Student: A loop tryptophan stands out at this site on the proteinase inhibitor I42 chagasin domain-containing protein from Ekhidna.

The target sequence is: MNSVLSFCLMTFLLISCSSDEPKKLASHTTVVISESLYNQTKTDNYTIEEAVIVGDSLKVTLQSSGCDGSEWAVKLVDSGAIAESYPVQRFAKIALENTELCDAIVTKEYSIDITPLRVEDQLYLNLEGWETQLHYDF

The starting minibinder, 68 residues long, is: NPSEKERRKRTAKILRRIVVIFMMIENRINRLLKSGKASEEDQRTLKSILETIAKIKPEINGIIRALQ

In silico complex, binder last:
């Protein structure tokens, strides 16, 4: 009895210490500018419920299969192509990495800092899977 | 006509959930194919179902976008 209780307590303490690891990094969403990654990015493993630019943030609401979305990883992948118009245009995809194996419908909102995409004084962002252009005026 | 706009939003929401259910079906089929438990005949049928789902999803997504 005491040996089993002592073992469980030590295991619980180790789990608690592990939960103090850098947790913010796991929830980060990043912007990547890469033509090769853009071309390789699949967009068929999610749907977009909402997409809007507010200030310097792209806010997207994604739906996909999973458990609770805690293991989802999201990037905004920009092609690097800039169409010559005024405003100029950029082309991006959401890359969703989803390793969750449950059969729940999961909806999750992300806020992505898009300041790395700035060129000139404003732009239209064309997001694959979203019908309308997103205006970024900075 | 706010009731029409709300009806379109509700329909789009339902269609998005249907697309996610198709993703779940695809995931289950792929796991079964990876397991090696399906017969060769069943594997052909399951792959045909995957191909059909892959054709339907873009059409449903197109309808969703038209309702937005």
């Amino acid at each position: 009895m005491n040996s089993v209780l002592s073992f469980c307590l030590m295991t619980f303490l180790l789990i608690s210490c592990s939960s103090d690891e850098p947790k913010k990094l796991a929830s980060h969403t990043t912007v990547v500018i890469s033509e090769s990654l853009y071309n390789q990015t699949k967009t068929d493993n999610y749907t977009i419920e909402e997409a809007v630019i507010v200030g310097d943030s792209l806010k997207v609401t994604l739906q996909s299969s999973g458990c609770d979305g805690s293991e989802w990883a999201v990037k905004l992948v920009d092609s690097g192509a800039i169409a010559e118009s005024y405003p100029v245009q950029r082309f991006a995809k959401i890359a969703l990495e989803n390793t969750e194996l449950c059969d729940a419908i999961v909806t999750k909102e992300y806020s992505i800092d898009i300041t790395p995409l700035r060129v000139e004084d404003q732009l239209y962002l064309n997001l694959e899977g979203w019908e309308t252009q997103l205006h970024y005026d900075f | 006509n706010p009731s029409e706009k709300e009806r379109r939003k509700r329909t789009a929401k339902i269609l998005r959930r249907i697309v996610v259910i198709f993703m779940m079906i695809e995931n289950r089929i792929n796991r079964l194919l990876k397991s090696g438990k399906a017969s060769e005949e069943d594997q052909r049928t399951l792959k045909s179902i995957l191909e059909t789902i892959a054709k339907i999803k873009p059409e449903i997504n197109g309808i969703i976008r038209a309702l937005q």

How do they meet?

Tutor: Nothing here is measured; all structures and effects on binding are computed predictions. On the binder's first helix, V20 rests against the target's Q63, S64, S65 and I105, flanked by binder residues M23 and M24. Further along, the binder's N27 hydrogen bonds to target S65, and its R28 forms a salt bridge with target D103. The binder's last residue, Q68, reaches that tryptophan, W130.

Student: In the first round, how does V20Y with R31H look for binding?

Tutor: Very poor; binding is predicted to deteriorate sharply. V20 sits against the target's strands, while R31 only grazes target L101 and D103. The variant cannot be placed reliably, so its contacts are unknown. Tyrosine may be too bulky for the valine's space, but the pair doesn't isolate that. The starting design stays.

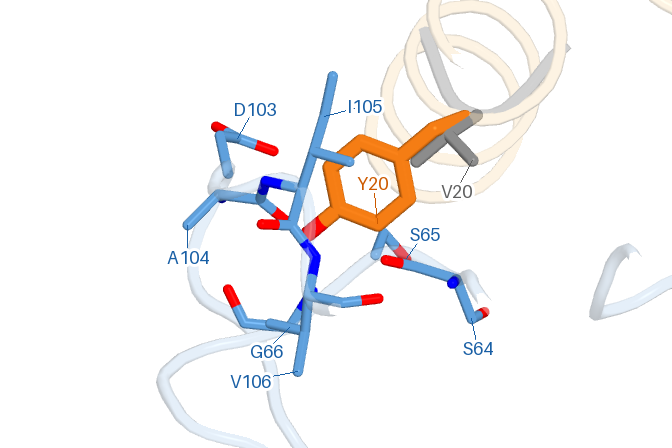
V20Y is overlaid on the earlier pose near target S64, S65 and I105, with the old side chain gray, the new one orange and target residues blue. Only one of the repeated predictions is pictured each time, with dashes for its possible hydrogen bonds; the text counts only contacts that most of the models share.

Student: What outcome is expected for M24I, relative to the start?

Tutor: Likely much improved, making this the best design so far. Methionine touches target S65, D103, A104 and I105, whereas isoleucine keeps just S65 and D103. A wider reach therefore isn't the explanation. Plausibly the compact, branched side chain fits more snugly and has less flexibility to lose on binding.

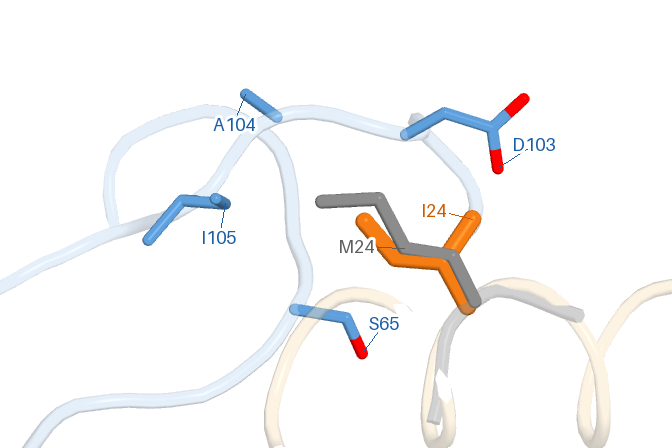
M24I is shown with target S65, D103, A104 and I105.

Student: I'm thinking about K34E with R65L. Worth it?

Tutor: Probably, yes. A gain in binding is predicted, and both substitutions carry forward. Binder position 34 has no lasting contact with the target in either form. On the second helix, R65 touches target E131, and leucine adds W130. A nonpolar side chain against the tryptophan ring is an attractive explanation, although K34E could also contribute.

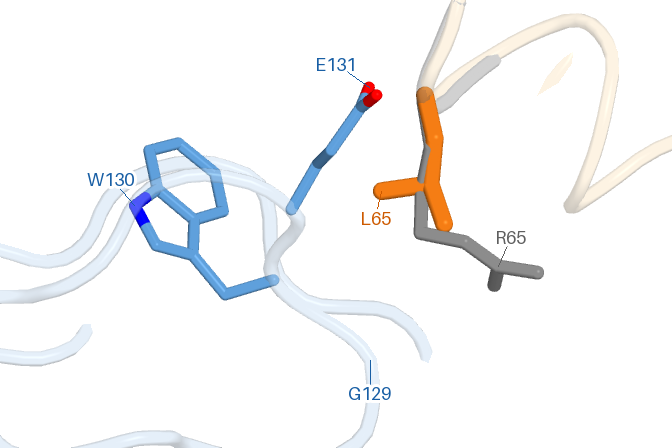
R65L is shown beside target G129, W130 and E131.

Student: Would the binder bind better or worse after I24M?

Tutor: Worse, the prediction says, so isoleucine stays. Methionine again extends beyond target S65 and D103 to A104 and I105, but the binder's I21 loses its own contact with I105. Perhaps the longer side chain disturbs how the neighbouring part of the helix settles.

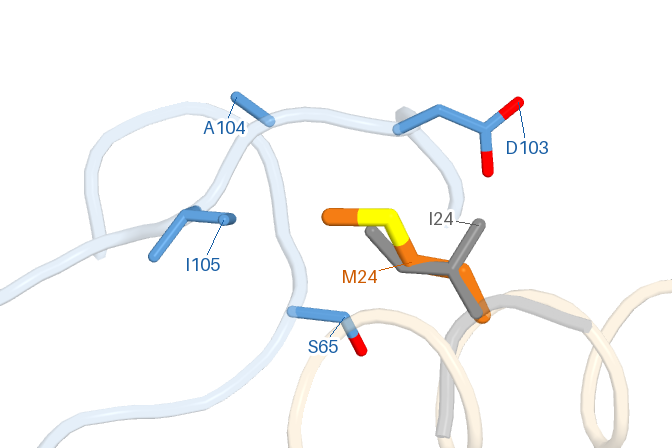
I24M appears among target S65, D103, A104 and I105.

Student: How does R16L with N27Q look?

Tutor: Poor, with a large predicted loss, and neither is kept. R16 lies against target T47 and E49, and N27 hydrogen bonds to target S65. No dependable arrangement emerges for the variant. Leucine removes a positive charge near a glutamate, and glutamine's extra length may misplace the hydrogen bond. Either could be responsible.

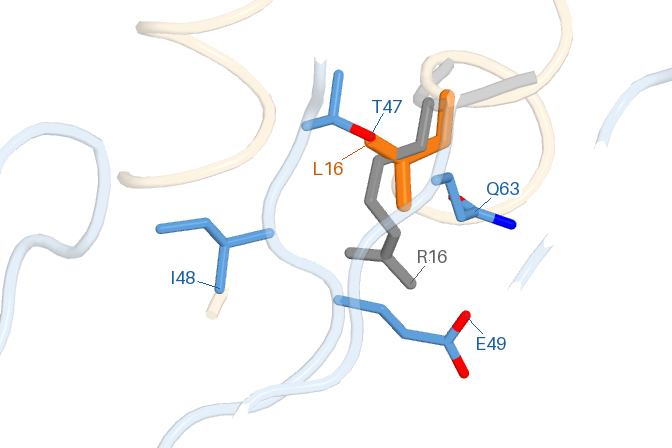
R16L is overlaid on the earlier pose near target T47, I48, E49 and Q63.

Student: What should we expect from N61K with L65M, compared with the best design so far?

Tutor: Likely comparable binding, so the design is left as it is. N61 just brushes target T47, whereas lysine hydrogen bonds to the target backbone at T43 and Y46. Methionine retains leucine's contacts with target W130 and E131 and adds G129. These additions bring no evident benefit, possibly because holding flexible side chains still has a cost.

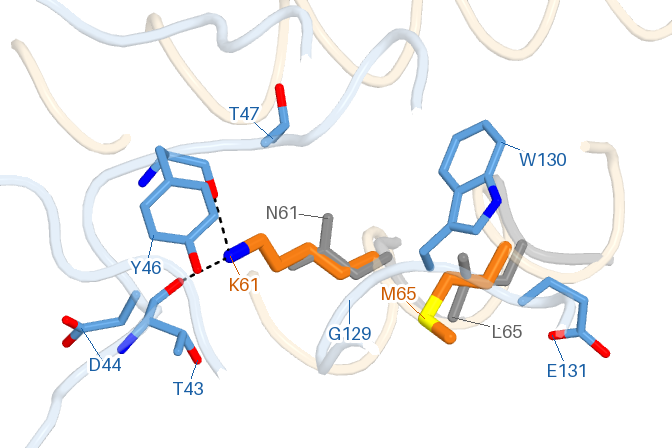
N61K and L65M are shown with target T43, Y46, T47, G129, W130 and E131.

Student: Is V20H worth making?

Tutor: Probably not; binding is predicted to fall steeply, and valine remains. Valine nestles against target Q63, S64, S65 and I105, but with histidine the binder finds no convincing position. This substitution comes alone, so position 20 itself is sensitive. A larger, polar ring presumably suits that closely packed spot badly.

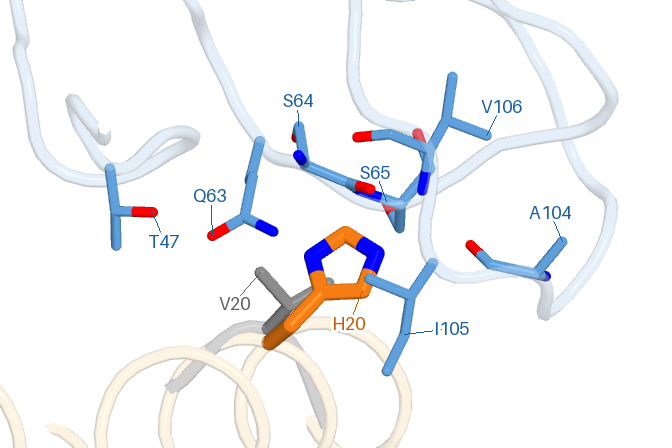
V20H is overlaid on the earlier pose beside target Q63, S64, S65 and I105.

Student: Better or worse after I24Y with R31Y?

Tutor: Far worse, as modelled, and both are dropped. In the best design so far, I24 meets target S65 and D103, and R31 forms a salt bridge with that aspartate. The variant's placement is too uncertain to assign contacts. Crowding at position 24 and loss of the charge pair are both reasonable suspects.

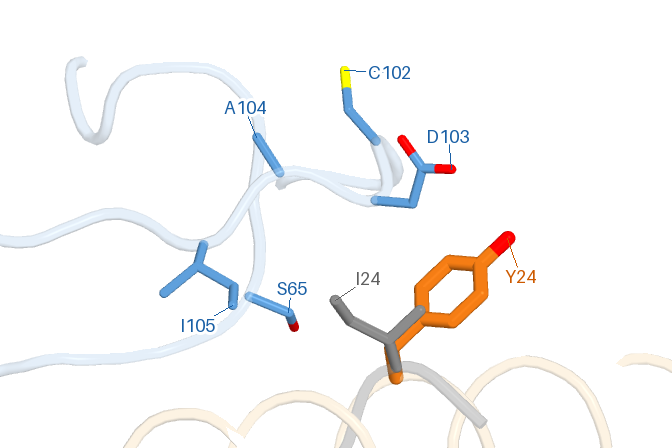
I24Y is shown with target S65, D103, A104 and I105.

Student: How does R17I look for binding?

Tutor: Poor; predicted binding deteriorates greatly, so arginine stays. R17 leans on target I105. Isoleucine makes no stable contact, the binder shifts, and its I21 also loses I105. Arginine's long carbon stem can pack against a nonpolar neighbour, and isoleucine may simply lack the reach, however hydrophobic it is.

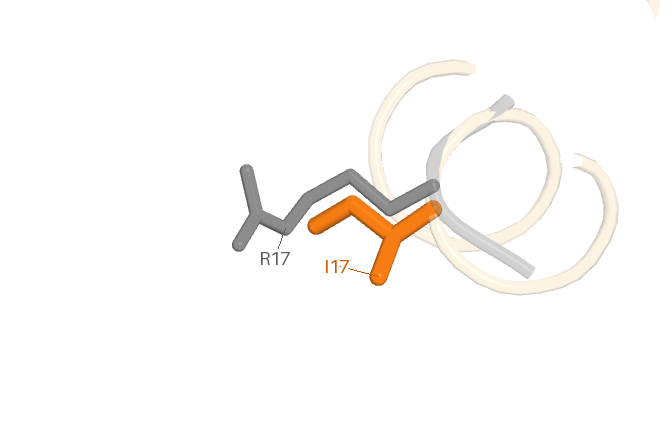
R17I is shown with the old binder overlaid on the new pose and no target residue near enough to draw.

Student: What is the expected outcome of V20I with L65N?

Tutor: Likely impaired relative to the best design so far, so neither carries forward. Isoleucine touches the same target residues as valine, although binder I21 parts from target I105. Asparagine keeps target E131 but gives up W130. Losing nonpolar contact with the tryptophan could hurt, as could the extra carbon at position 20; this round cannot separate them.

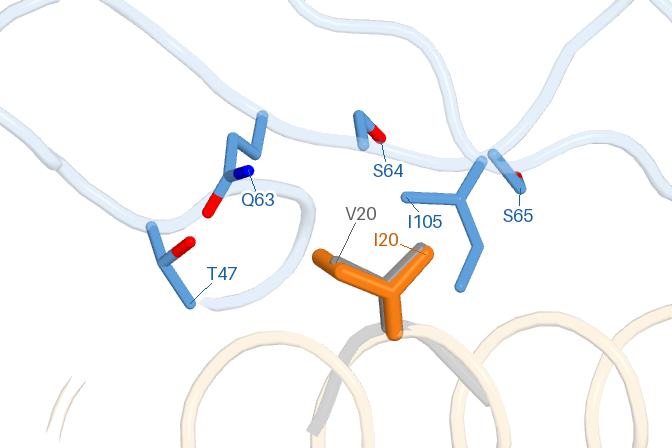
V20I is shown against target T47, Q63, S64, S65 and I105.

Student: What about I21W? Worth it?

Tutor: Probably not; a large fall in binding is predicted, and I21 is retained. Isoleucine touches target I105, while tryptophan finds no consistent partner and the binder moves. My inference is that the broad ring cannot be accommodated in the original arrangement.

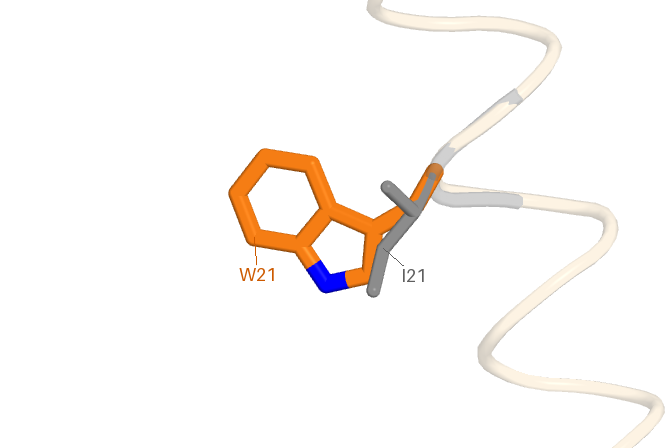
I21W is shown with the old binder overlaid on the new pose, without any target residue in drawing range.

Student: Would binding be better or worse after M23I with E59I?

Tutor: Better, by prediction, and both join the best design so far. Like methionine, I23 lies against target N45 and Y46. Binder position 59 has no persistent target contact before or after. Elsewhere, the binder's R31 gains contact with target L101, and its I21 loses I105, so that contact appears dispensable here. Isoleucine may seat the helix more favorably, but neither substitution can take the credit alone.

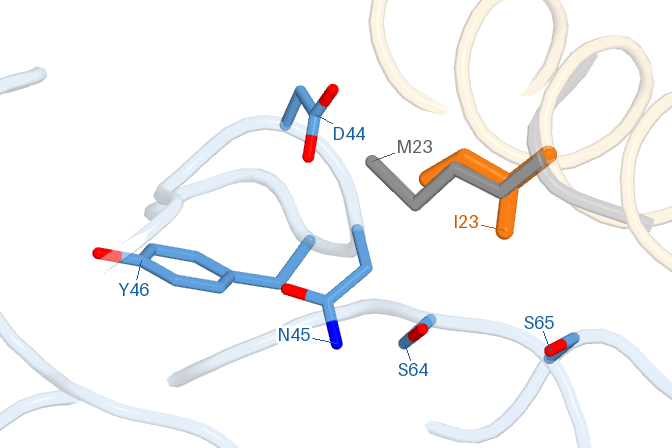
M23I is shown near target N45, Y46 and S65, with the old binder overlaid on the new pose.

Student: How does I23N look?

Tutor: Poor, with a severe decline in predicted binding, so I23 stays. Its contact with target N45 and Y46 gives way to a complex with no trustworthy arrangement. Asparagine is near isoleucine in size but polar. Since methionine also sits here, nonpolar character seems to matter.

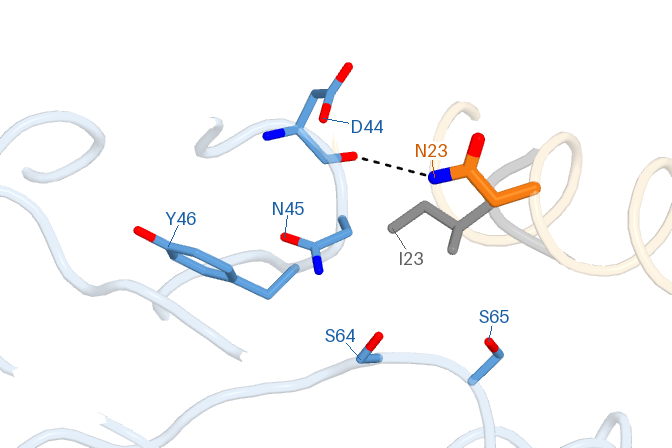
I23N is shown with target D44, N45, Y46, S64 and S65.

Student: What is expected from V20I by itself?

Tutor: Likely much impaired, and valine is kept. V20 now touches target Q63, S64 and I105, while the isoleucine variant has no reliable placement. That suggests even one added carbon is too much in this design. The earlier pair containing V20I held its position and lost less, so the severity may depend on the surrounding sequence.

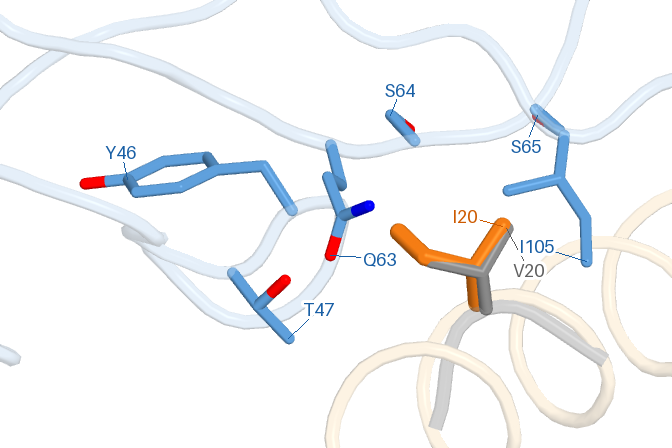
V20I is overlaid on the earlier pose near target Q63, S64, S65 and I105.

Student: I'm thinking about I24M in the current design. Worth it?

Tutor: Probably not; binding is predicted to fall a long way, so I24 remains. Isoleucine sits against target S65 and D103, but methionine now holds no steady contact, and the binder changes position. Every direct comparison of the two has favored isoleucine, consistent with a preference for its compact shape.

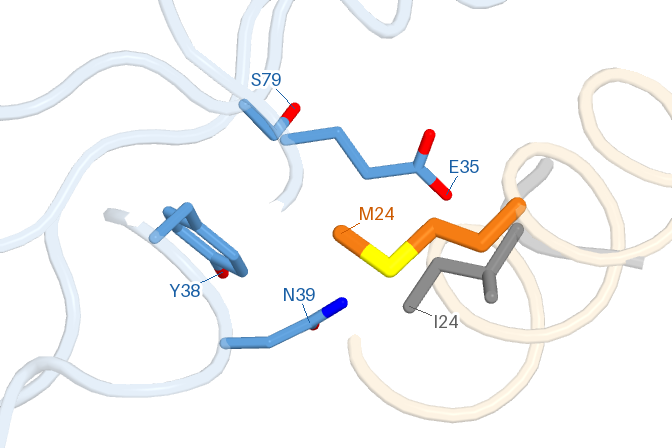
I24M is shown with target E35, Y38, N39 and S79, with the old binder overlaid on the new pose.

Student: Better or worse after R16Y with I23L?

Tutor: Much worse, according to the prediction, and neither is adopted. R16 contacts target T47 and E49, and I23 contacts target N45 and Y46; where the variant would sit is unclear. Tyrosine removes the charge near E49, while leucine stays nonpolar but branches differently. Either change, or both, might explain the loss.

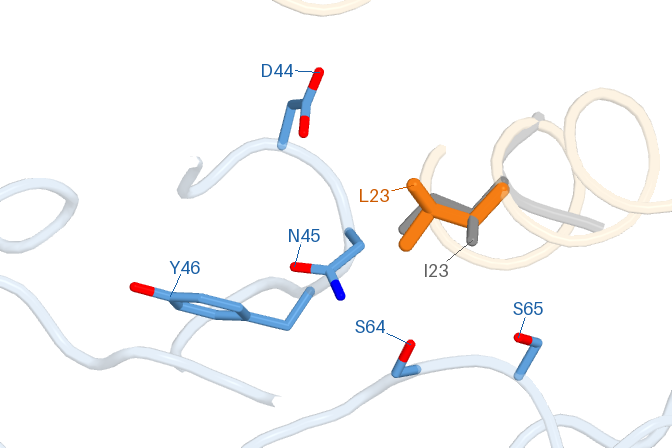
I23L is overlaid on the earlier pose beside target D44, N45 and Y46.

Student: Which design comes out best overall?

Tutor: The one carrying M23I, I24 from M24I, K34E, E59I and R65L. It is predicted to bind far better than the start, with a confidently modelled interface.

Its sequence is: NPSEKERRKRTAKILRRIVVIFIIIENRINRLLESGKASEEDQRTLKSILETIAKIKPIINGIILALQ

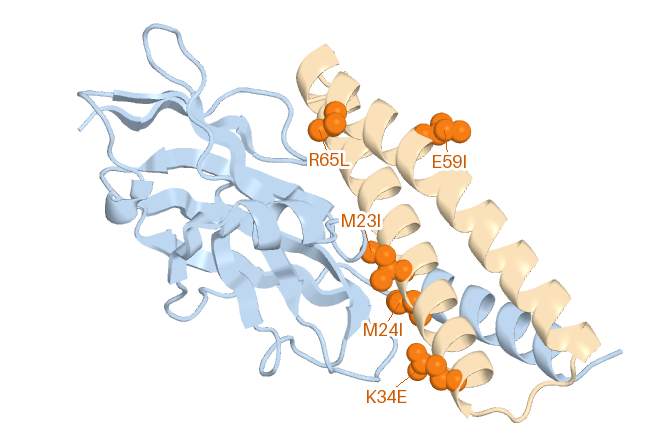
The whole final complex shows the target in pale blue and the binder in pale orange, with side chains that differ from the start as orange spheres.

Student: So what does this target want from a binder?

Tutor: The predictions favor compact, branched, nonpolar side chains at the centre of the first helix. That means valine at binder position 20 against target Q63, S64 and I105, isoleucine at 24 against target S65 and D103, and, less cleanly established, isoleucine at 23 against target N45 and Y46.

Around that centre, they favor keeping the binder's long R17 against target I105. The preferred design also retains R16 near target E49, N27 hydrogen bonded to target S65, and R31 against target L101, though these are only changed in pairs. On the second helix, leucine or perhaps methionine at 65 appears to suit target W130. Binder residues V19, R28, K57 and Q68 contact target T47, D103, D44 and W130 respectively, but their importance is untested.

The predictions argue against enlarging the binder's V20, putting tryptophan at 21, placing polar asparagine at 23, or using methionine at 24. At this site, they seem to reward a well-fitting side chain more than one that touches additional residues.